Designing a nanobody against a bacterial DUF4258 protein

The nanobody in this tutorial covers a surface of a bacterial DUF4258 domain-containing protein made of several strands, one side of a helix and nearby loops. The strands mix hydrophobic and polar side chains, the helix presents arginines and a histidine, and the loops add a phenylalanine, an aspartate and more arginines.

Target sequence: MIIIKSKNNIPIRLTKERWCHIISRHPELIDQKERILETIAEPEIIQEGDFGELIAIKFYKETPLTSKYLVVIYKEIESFDGFVITAYYTNKPSERRKIIWKQ

Starting nanobody: ELQLVESGGGLVQAGGSLTVSCAASGFTEDVIATGWSRQAPGKERELVAYIFDGGIISYEDTVKGRFTISRDNAKNTLYLQMNSLKPEDTAMYYCARTDDDPYDETYWGQGTQVTVSG

Backbone model:
Amino acid sequence: MIIIKSKNNIPIRLTKERWCHIISRHPELIDQKERILETIAEPEIIQEGDFGELIAIKFYKETPLTSKYLVVIYKEIESFDGFVITAYYTNKPSERRKIIWKQ
Amino acid sequence: ELQLVESGGGLVQAGGSLTVSCAASGFTEDVIATGWSRQAPGKERELVAYIFDGGIISYEDTVKGRFTISRDNAKNTLYLQMNSLKPEDTAMYYCARTDDDPYDETYWGQGTQVTVSG
């Protein structure tokens, strides 16, 4: 299990189960774990999800696919705990969601 | 086509209990989160209870200990058991779901009315 501090300085857990789920669903992320951690710690944008989750977004010029945005979805529980839900690359992050932080 | 249909709403006396259900037509294995929000007349929609993929459950503070969210994957049905109901719980209750497909769409049901009389 890996822990990284979010922009709100909350420890976010990336569990083995969640990592296995992410690479099973998104096999292109198998060597991208460090970028997931970087995106949580130093995002370019954080959007608010519809259910209180947070959506950290960071652009990467070179990925296994092409130039893409890495999107990491995580949930902060209370002021002291959190966990990664999923991650994926996209060329078009959501335009409808509220931006709650921007670099 | 994914559809979410709530049922089980109704009129209940304060202190009573009620279970609302949400049936999903169109099953997907890639759910990010599913759960319940509610909206009282003239108020903004607020979160009630959500299950995140990986099994984490989140409740709004005023319903903790009174409401229980659960899911039956075999029936593709989401439940909200509401105990110790108060007049302030009166609202239209909506189920919602977001998939982790490259579409970050949230799907909402039509809602079921819960009215708690004092």

All structures and changes in binding described here come from computation, not from experiment. Residues are numbered sequentially along each chain, without an antibody numbering scheme. Mutations are always in the binder, and each mutant is built from and compared with the best design so far, called the template.

1. Binder Phe52 in CDR2 lies against target Phe51, Glu53, Lys75, Phe83 and Ile85, while binder Asp101 in CDR3 grazes target Arg25. What does F52V/D101N do? It is predicted to impair binding severely, and the mutant cannot be placed reliably on the target. Valine probably cannot fill the space left by the ring, though the two mutations are not tested separately.

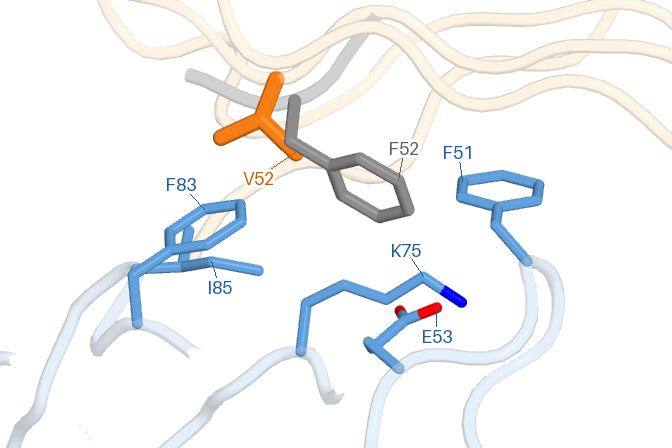
F52V is overlaid on the template's pose near target Phe51, Lys75, Phe83 and Ile85, with the old side chain gray, the new one orange and target residues blue. Throughout, dashed lines are the polar contacts of just the one model drawn; the discussion ignores those that don't recur across predictions.

2. Binder Tyr103 in CDR3 has no lasting contact with the target. Does Y103P make a difference? The calculation favors it, and it becomes the template. Pro103 rests on target Tyr88, and its backbone hydrogen-bonds to target Arg97. Because proline restricts the backbone, it may hold the loop in a shape that suits this surface.

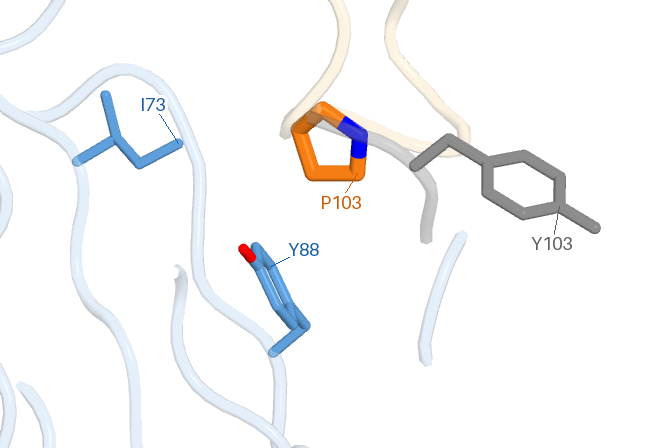
Y103P is shown near target Ile73 and Tyr88, with the old binder laid onto the new pose.

3. What happens when I56V shortens binder Ile56, a CDR2 residue touching target Ile77 and Phe83? Predicted binding hardly changes, and the template stays. Valine keeps both contacts, so the missing methyl group seems to contribute little.

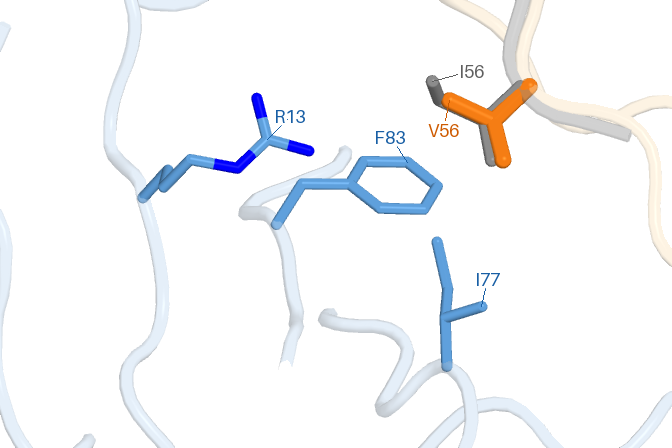
I56V is shown with target Arg13, Ile77 and Phe83.

4. Binder Asp53 forms a salt bridge with target Arg18 and a hydrogen bond with target His21, while binder Thr98 brushes target Asp50 and Phe51. How does D53Q/T98M fare? It is computed to be unfavorable. Gln53 hydrogen-bonds to both helix residues and Met98 meets target Phe51, but the Arg18 salt bridge is gone, as is one between binder Asp104 and target Arg97. The new neutral contacts may not repay the lost charge pairs.

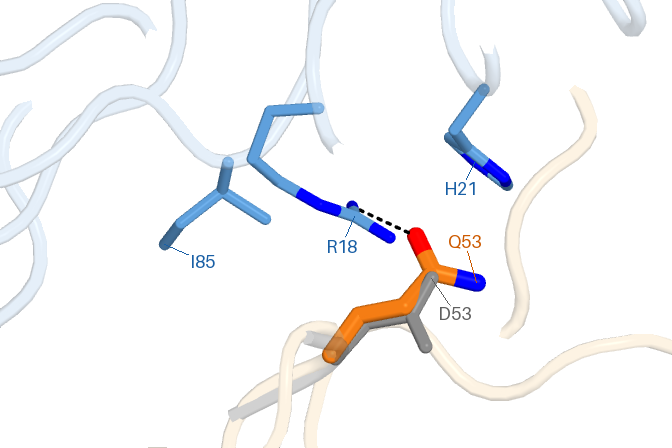
D53Q is shown with target Arg18, His21 and Ile85.

5. Binder Gly54 only just reaches target Glu17 and Arg18, and binder Ala96 sits against target Phe51. What comes of enlarging both with G54H/A96I? The mutant is far inferior by the score. His54 contacts target Arg18 and Ile96 still meets target Phe51, but binder Thr106 and Trp108 lose touch with that ring. The branched isoleucine may disturb the packing around it, although the histidine could share the blame.

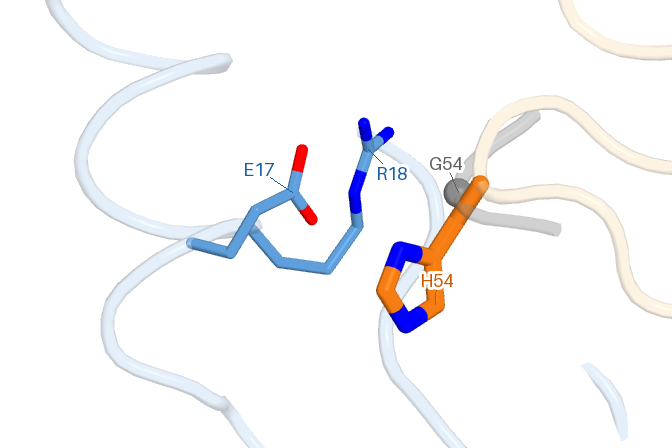
G54H is shown with target Glu17 and Arg18.

6. Binder Asp53 pairs with target Arg18 and His21, and binder Pro103 engages target Tyr88 and Arg97. Where does D53N/P103L lead? It is predicted to impair binding. Asn53 makes only a hydrogen bond to target Arg18, and Leu103 finds no stable partner. Losing the charge, the proline's hold on the loop, or both could account for this.

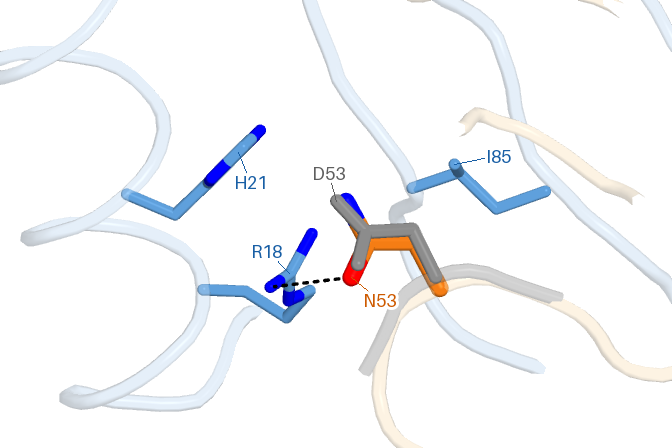
D53N is shown with target Arg18, His21 and Ile85.

7. Binder Tyr50 touches target Phe51, and binder Gly54 grazes the helix. In CDR3, Asp104 bonds to target Ser94, Arg96 and Arg97, and Thr106 contacts target Asp50 and Phe51. What is the effect of Y50R/G54K/D104S/T106S? It is strongly disfavored by the calculation. Arg50 brings a positive charge close to target Lys75, Ser104 lacks the salt bridges to both arginines, and binder Ser106 and Trp108 do not pack against target Phe51. Repulsion and looser packing are both plausible causes.

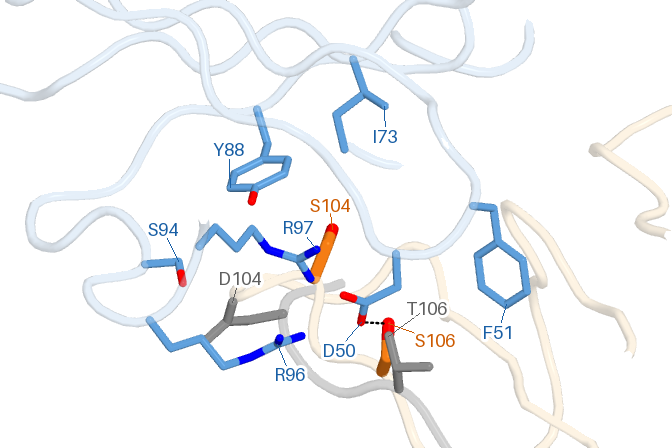
D104S/T106S is shown with target Asp50, Phe51, Tyr88, Ser94, Arg96 and Arg97.

8. Binder Ile56 lies on target Ile77 and Phe83, and binder Asp104 has salt bridges to target Arg96 and Arg97. Which way does I56Y/D104G go? It is predicted to improve binding, and both mutations join the template. Tyr56 keeps the hydrophobic contacts and also reaches target Lys75, while Gly104 retains only a backbone hydrogen bond to target Arg97. The broader ring or a freer backbone may supply the gain; in either case, those salt bridges appear dispensable here.

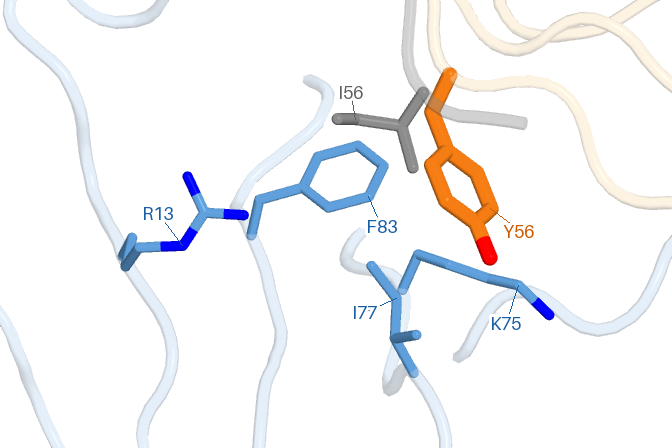
I56Y is shown with target Arg13, Lys75, Ile77 and Phe83.

9. What if D53F alone replaces the binder aspartate that bonds to target Arg18 and His21? The change is computed to be highly unfavorable. Phe53 leans on target Arg18 but makes neither polar bond, and binder Ile32 moves from target Ile73 and Thr86 to Ile85. In this setting, the ring seems to gain too little packing to make up for the charge.

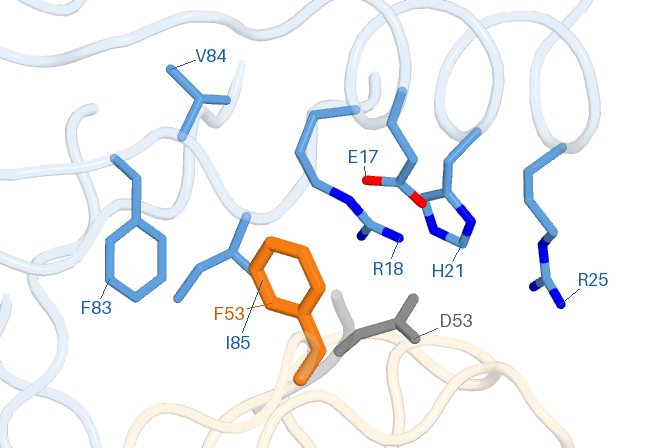
D53F is shown with target Arg18, His21, Phe83 and Ile85.

10. Binder Ile32 in CDR1 contacts target Ile73 and Thr86. Binder Tyr50 rests on target Phe51, which the binder's own Arg97 merely skims, and binder Thr106 hydrogen-bonds to target Asp50, Arg96 and Arg97. How does I32F/Y50V/R97Y/T106Q compare? It is about level by the score and is not kept. The binder shifts: Phe32 meets target Glu53, Ile73 and Ile85, Gln106 lacks the threonine's hydrogen bonds, and binder Tyr56 trades target Lys75 and Ile77 for bonds to Thr15 and Glu17. Gains and losses may cancel.

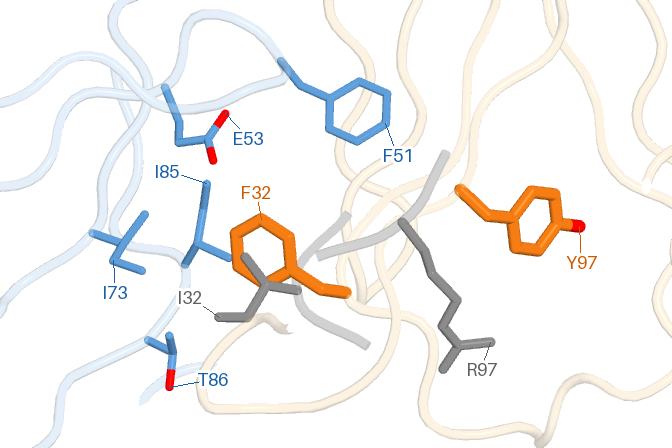
I32F/R97Y is shown with target Phe51, Glu53, Ile73, Ile85 and Thr86.

11. Binder Ile32 touches target Ile73 and Thr86, and binder Asp53 bonds to target Arg18 and His21. Binder Gly54 grazes target Arg18, and binder Thr98 makes faint contacts around target Phe51. What does I32L/D53F/G54N/T98I bring? The mutant is superior by the score and becomes the template. Phe53 now reaches target Phe83 and Ile85 as well as Arg18. Leu32 covers target Ile85 and Thr86, Asn54 meets target Phe83, and Ile98 settles against target Phe51. Since D53F alone is strongly disfavored, its companions probably help seat the ring on the strands or offset its cost, but none can be credited individually.

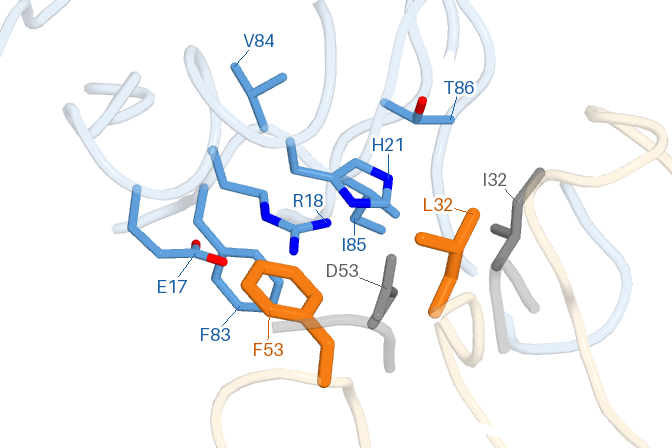
I32L/D53F is shown with target Arg18, His21, Phe83, Ile85 and Thr86.

12. Binder Ala33 and Ala96 both touch target Phe51, binder Glu105 brushes target Arg97, and binder Thr106 hydrogen-bonds to target Asp50. How does the interface respond to A33Y/A96V/E105R/T106L? The calculation disfavors it heavily. Tyr33, Val96 and Leu106 all contact target Phe51, and the tyrosine bonds to target Glu53. However, the hydrogen bond to target Asp50 disappears, along with that from binder Gly104 to target Arg97. Added bulk, or a positive charge near the target's arginines, may displace CDR3.

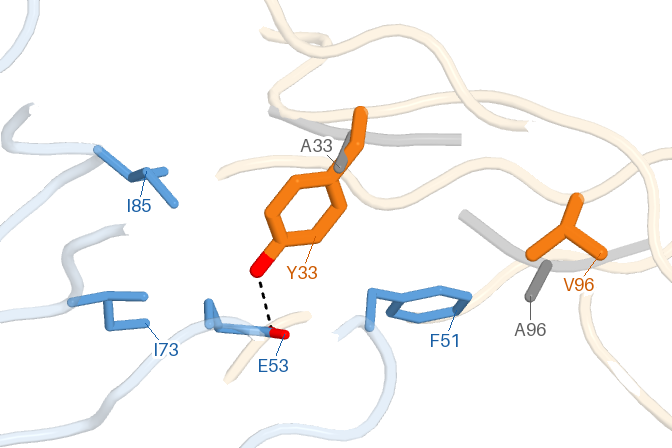
A33Y/A96V is shown with target Phe51, Glu53, Ile73 and Ile85.

13. Binder Asp30 lies against target Arg25 and forms a salt bridge with it. Does removing the charge with D30N matter? The mutation is computed to be roughly neutral, so the template keeps aspartate. Asn30 preserves the packing without the bridge. Binder Glu29 also pairs with that arginine in the template, which may make a second charge redundant.

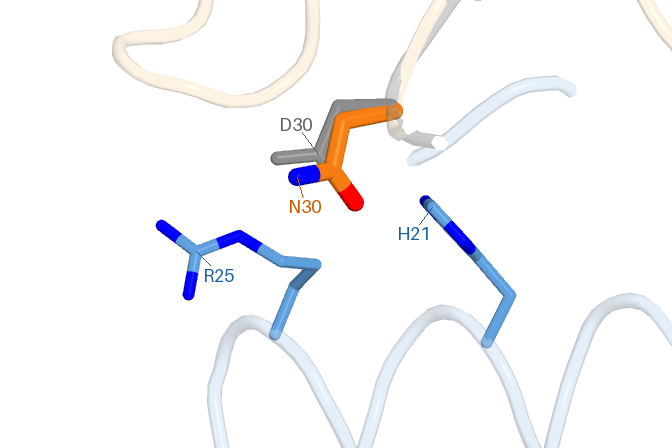
D30N is shown with target His21 and Arg25.

14. Binder Gly35 has no regular partner on the target, whereas binder Phe53 contacts target Arg18, Phe83 and Ile85. What follows from G35W/F53W? It is predicted to impair binding greatly, and no dependable model of the complex emerges. Either tryptophan may be too large, one within the nanobody and the other at the interface, but there are no contacts to settle the matter.

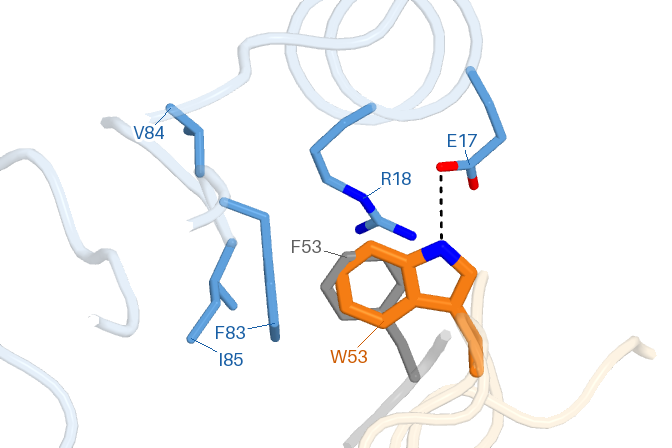
F53W is shown with target Glu17, Arg18, Phe83, Val84 and Ile85.

15. Binder Asn54 touches target Phe83. What does a large aromatic ring do here, in N54W? This mutant is inferior by the score. Trp54 spreads across target Lys75, Ile77, Phe83 and Ile85, yet binder Phe52, Phe53 and Tyr56 all lose contact with target Phe83. The tryptophan appears to gain its contacts at its neighbors' expense.

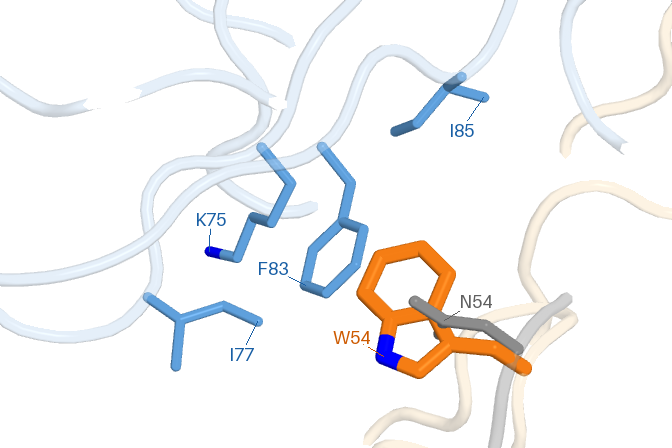
N54W is shown with target Lys75, Ile77, Phe83 and Ile85.

16. In the binder's CDR3, Ala96 touches target Phe51, and Asp100 hydrogen-bonds to target His21, His26 and Thr86. Binder Pro103 rests on target His26 and Tyr88, and binder Gly104 bonds to target Arg97. How does A96K/D100R/P103E/G104E turn out? It is computed to be very unfavorable, leaving the binder's position uncertain. Long charged side chains probably fit poorly where compact ones sit, though no single cause can be identified.

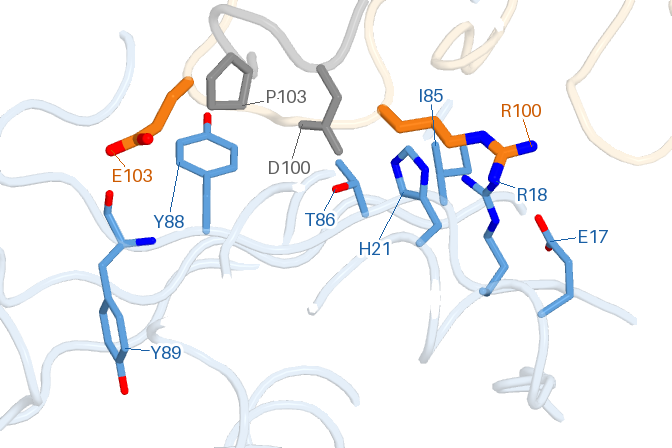
D100R/P103E is overlaid on the template's pose near target Arg18, His21, Thr86 and Tyr88.

17. Binder Thr34 scarcely reaches target Phe51, and binder Pro102 makes no consistent contact. What does T34V/P102N change? The calculation shows no real preference, and the template is retained. Val34 and Asn102 stay just as peripheral, which likely explains the tolerance, although binder Pro103 loses its contact with target His26.

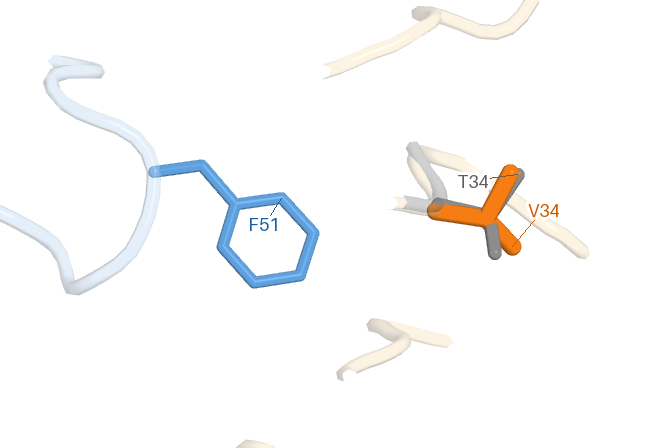
T34V is shown with target Phe51.

18. Binder Thr34 grazes target Phe51, and binder Thr106 bonds to target Asp50. In CDR2, Phe52 covers target Lys75, Phe83 and Ile85, while Tyr56 covers target Ile77 and Phe83. What results from T34F/F52H/Y56R/T106R? The mutant is sharply disfavored by the calculation and has no convincing placement on the target. Weakening the aromatic cover while adding positive charge near a basic surface is a reasonable, but untested, explanation.

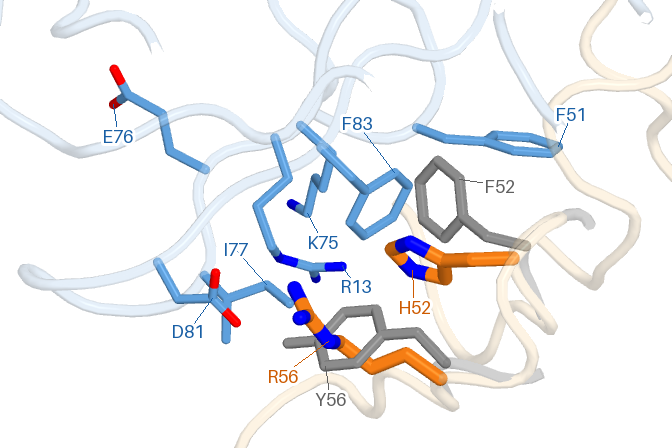
F52H/Y56R is overlaid on the template's pose near target Arg13, Phe51, Lys75, Ile77 and Phe83.

The best design overall is mutant 11, which carries I32L/D53F/G54N/I56Y/T98I/Y103P/D104G relative to the start. It is predicted to bind far better than the starting nanobody, and its interface is modeled with confidence.

Final nanobody: ELQLVESGGGLVQAGGSLTVSCAASGFTEDVLATGWSRQAPGKERELVAYIFFNGYISYEDTVKGRFTISRDNAKNTLYLQMNSLKPEDTAMYYCARIDDDPPGETYWGQGTQVTVSG

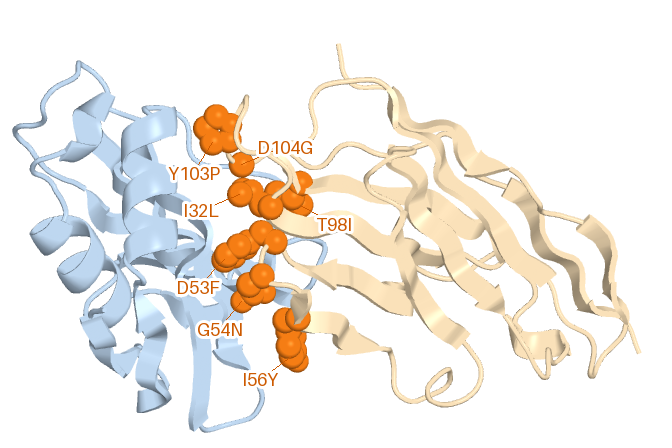
The final complex is shown with the target pale blue, the binder pale orange and side chains that differ from the start as orange spheres.

The predictions favor a binder that covers the target's strands, around Ile77, Phe83 and Ile85, with several hydrophobic side chains that share the space. Binder Phe52, Phe53 and Tyr56 do this, flanked by Leu32 and a modestly sized Asn54. Position 53 depends on context: aspartate suits target Arg18 and His21, and phenylalanine is favored only in the combination that also changes positions 32, 54 and 98.

Around target Phe51, the favored arrangement combines binder Leu47, Tyr50 and Ile98 with small alanines at 33 and 96. Elsewhere in CDR3, it has compact residues: Asp100 bonding to the target's histidines and Thr86, Pro103 against target Tyr88, the Gly104 backbone bonding to target Arg97, and Thr106 bonding to target Asp50. Salt bridges from binder positions 30 and 104 appear optional.

The calculations argue against tryptophan at binder position 54. Less directly, since these mutations come in groups, they also argue against shrinking Phe52, enlarging Ala96, replacing Pro103 and adding positive charge near the target's lysine and arginines.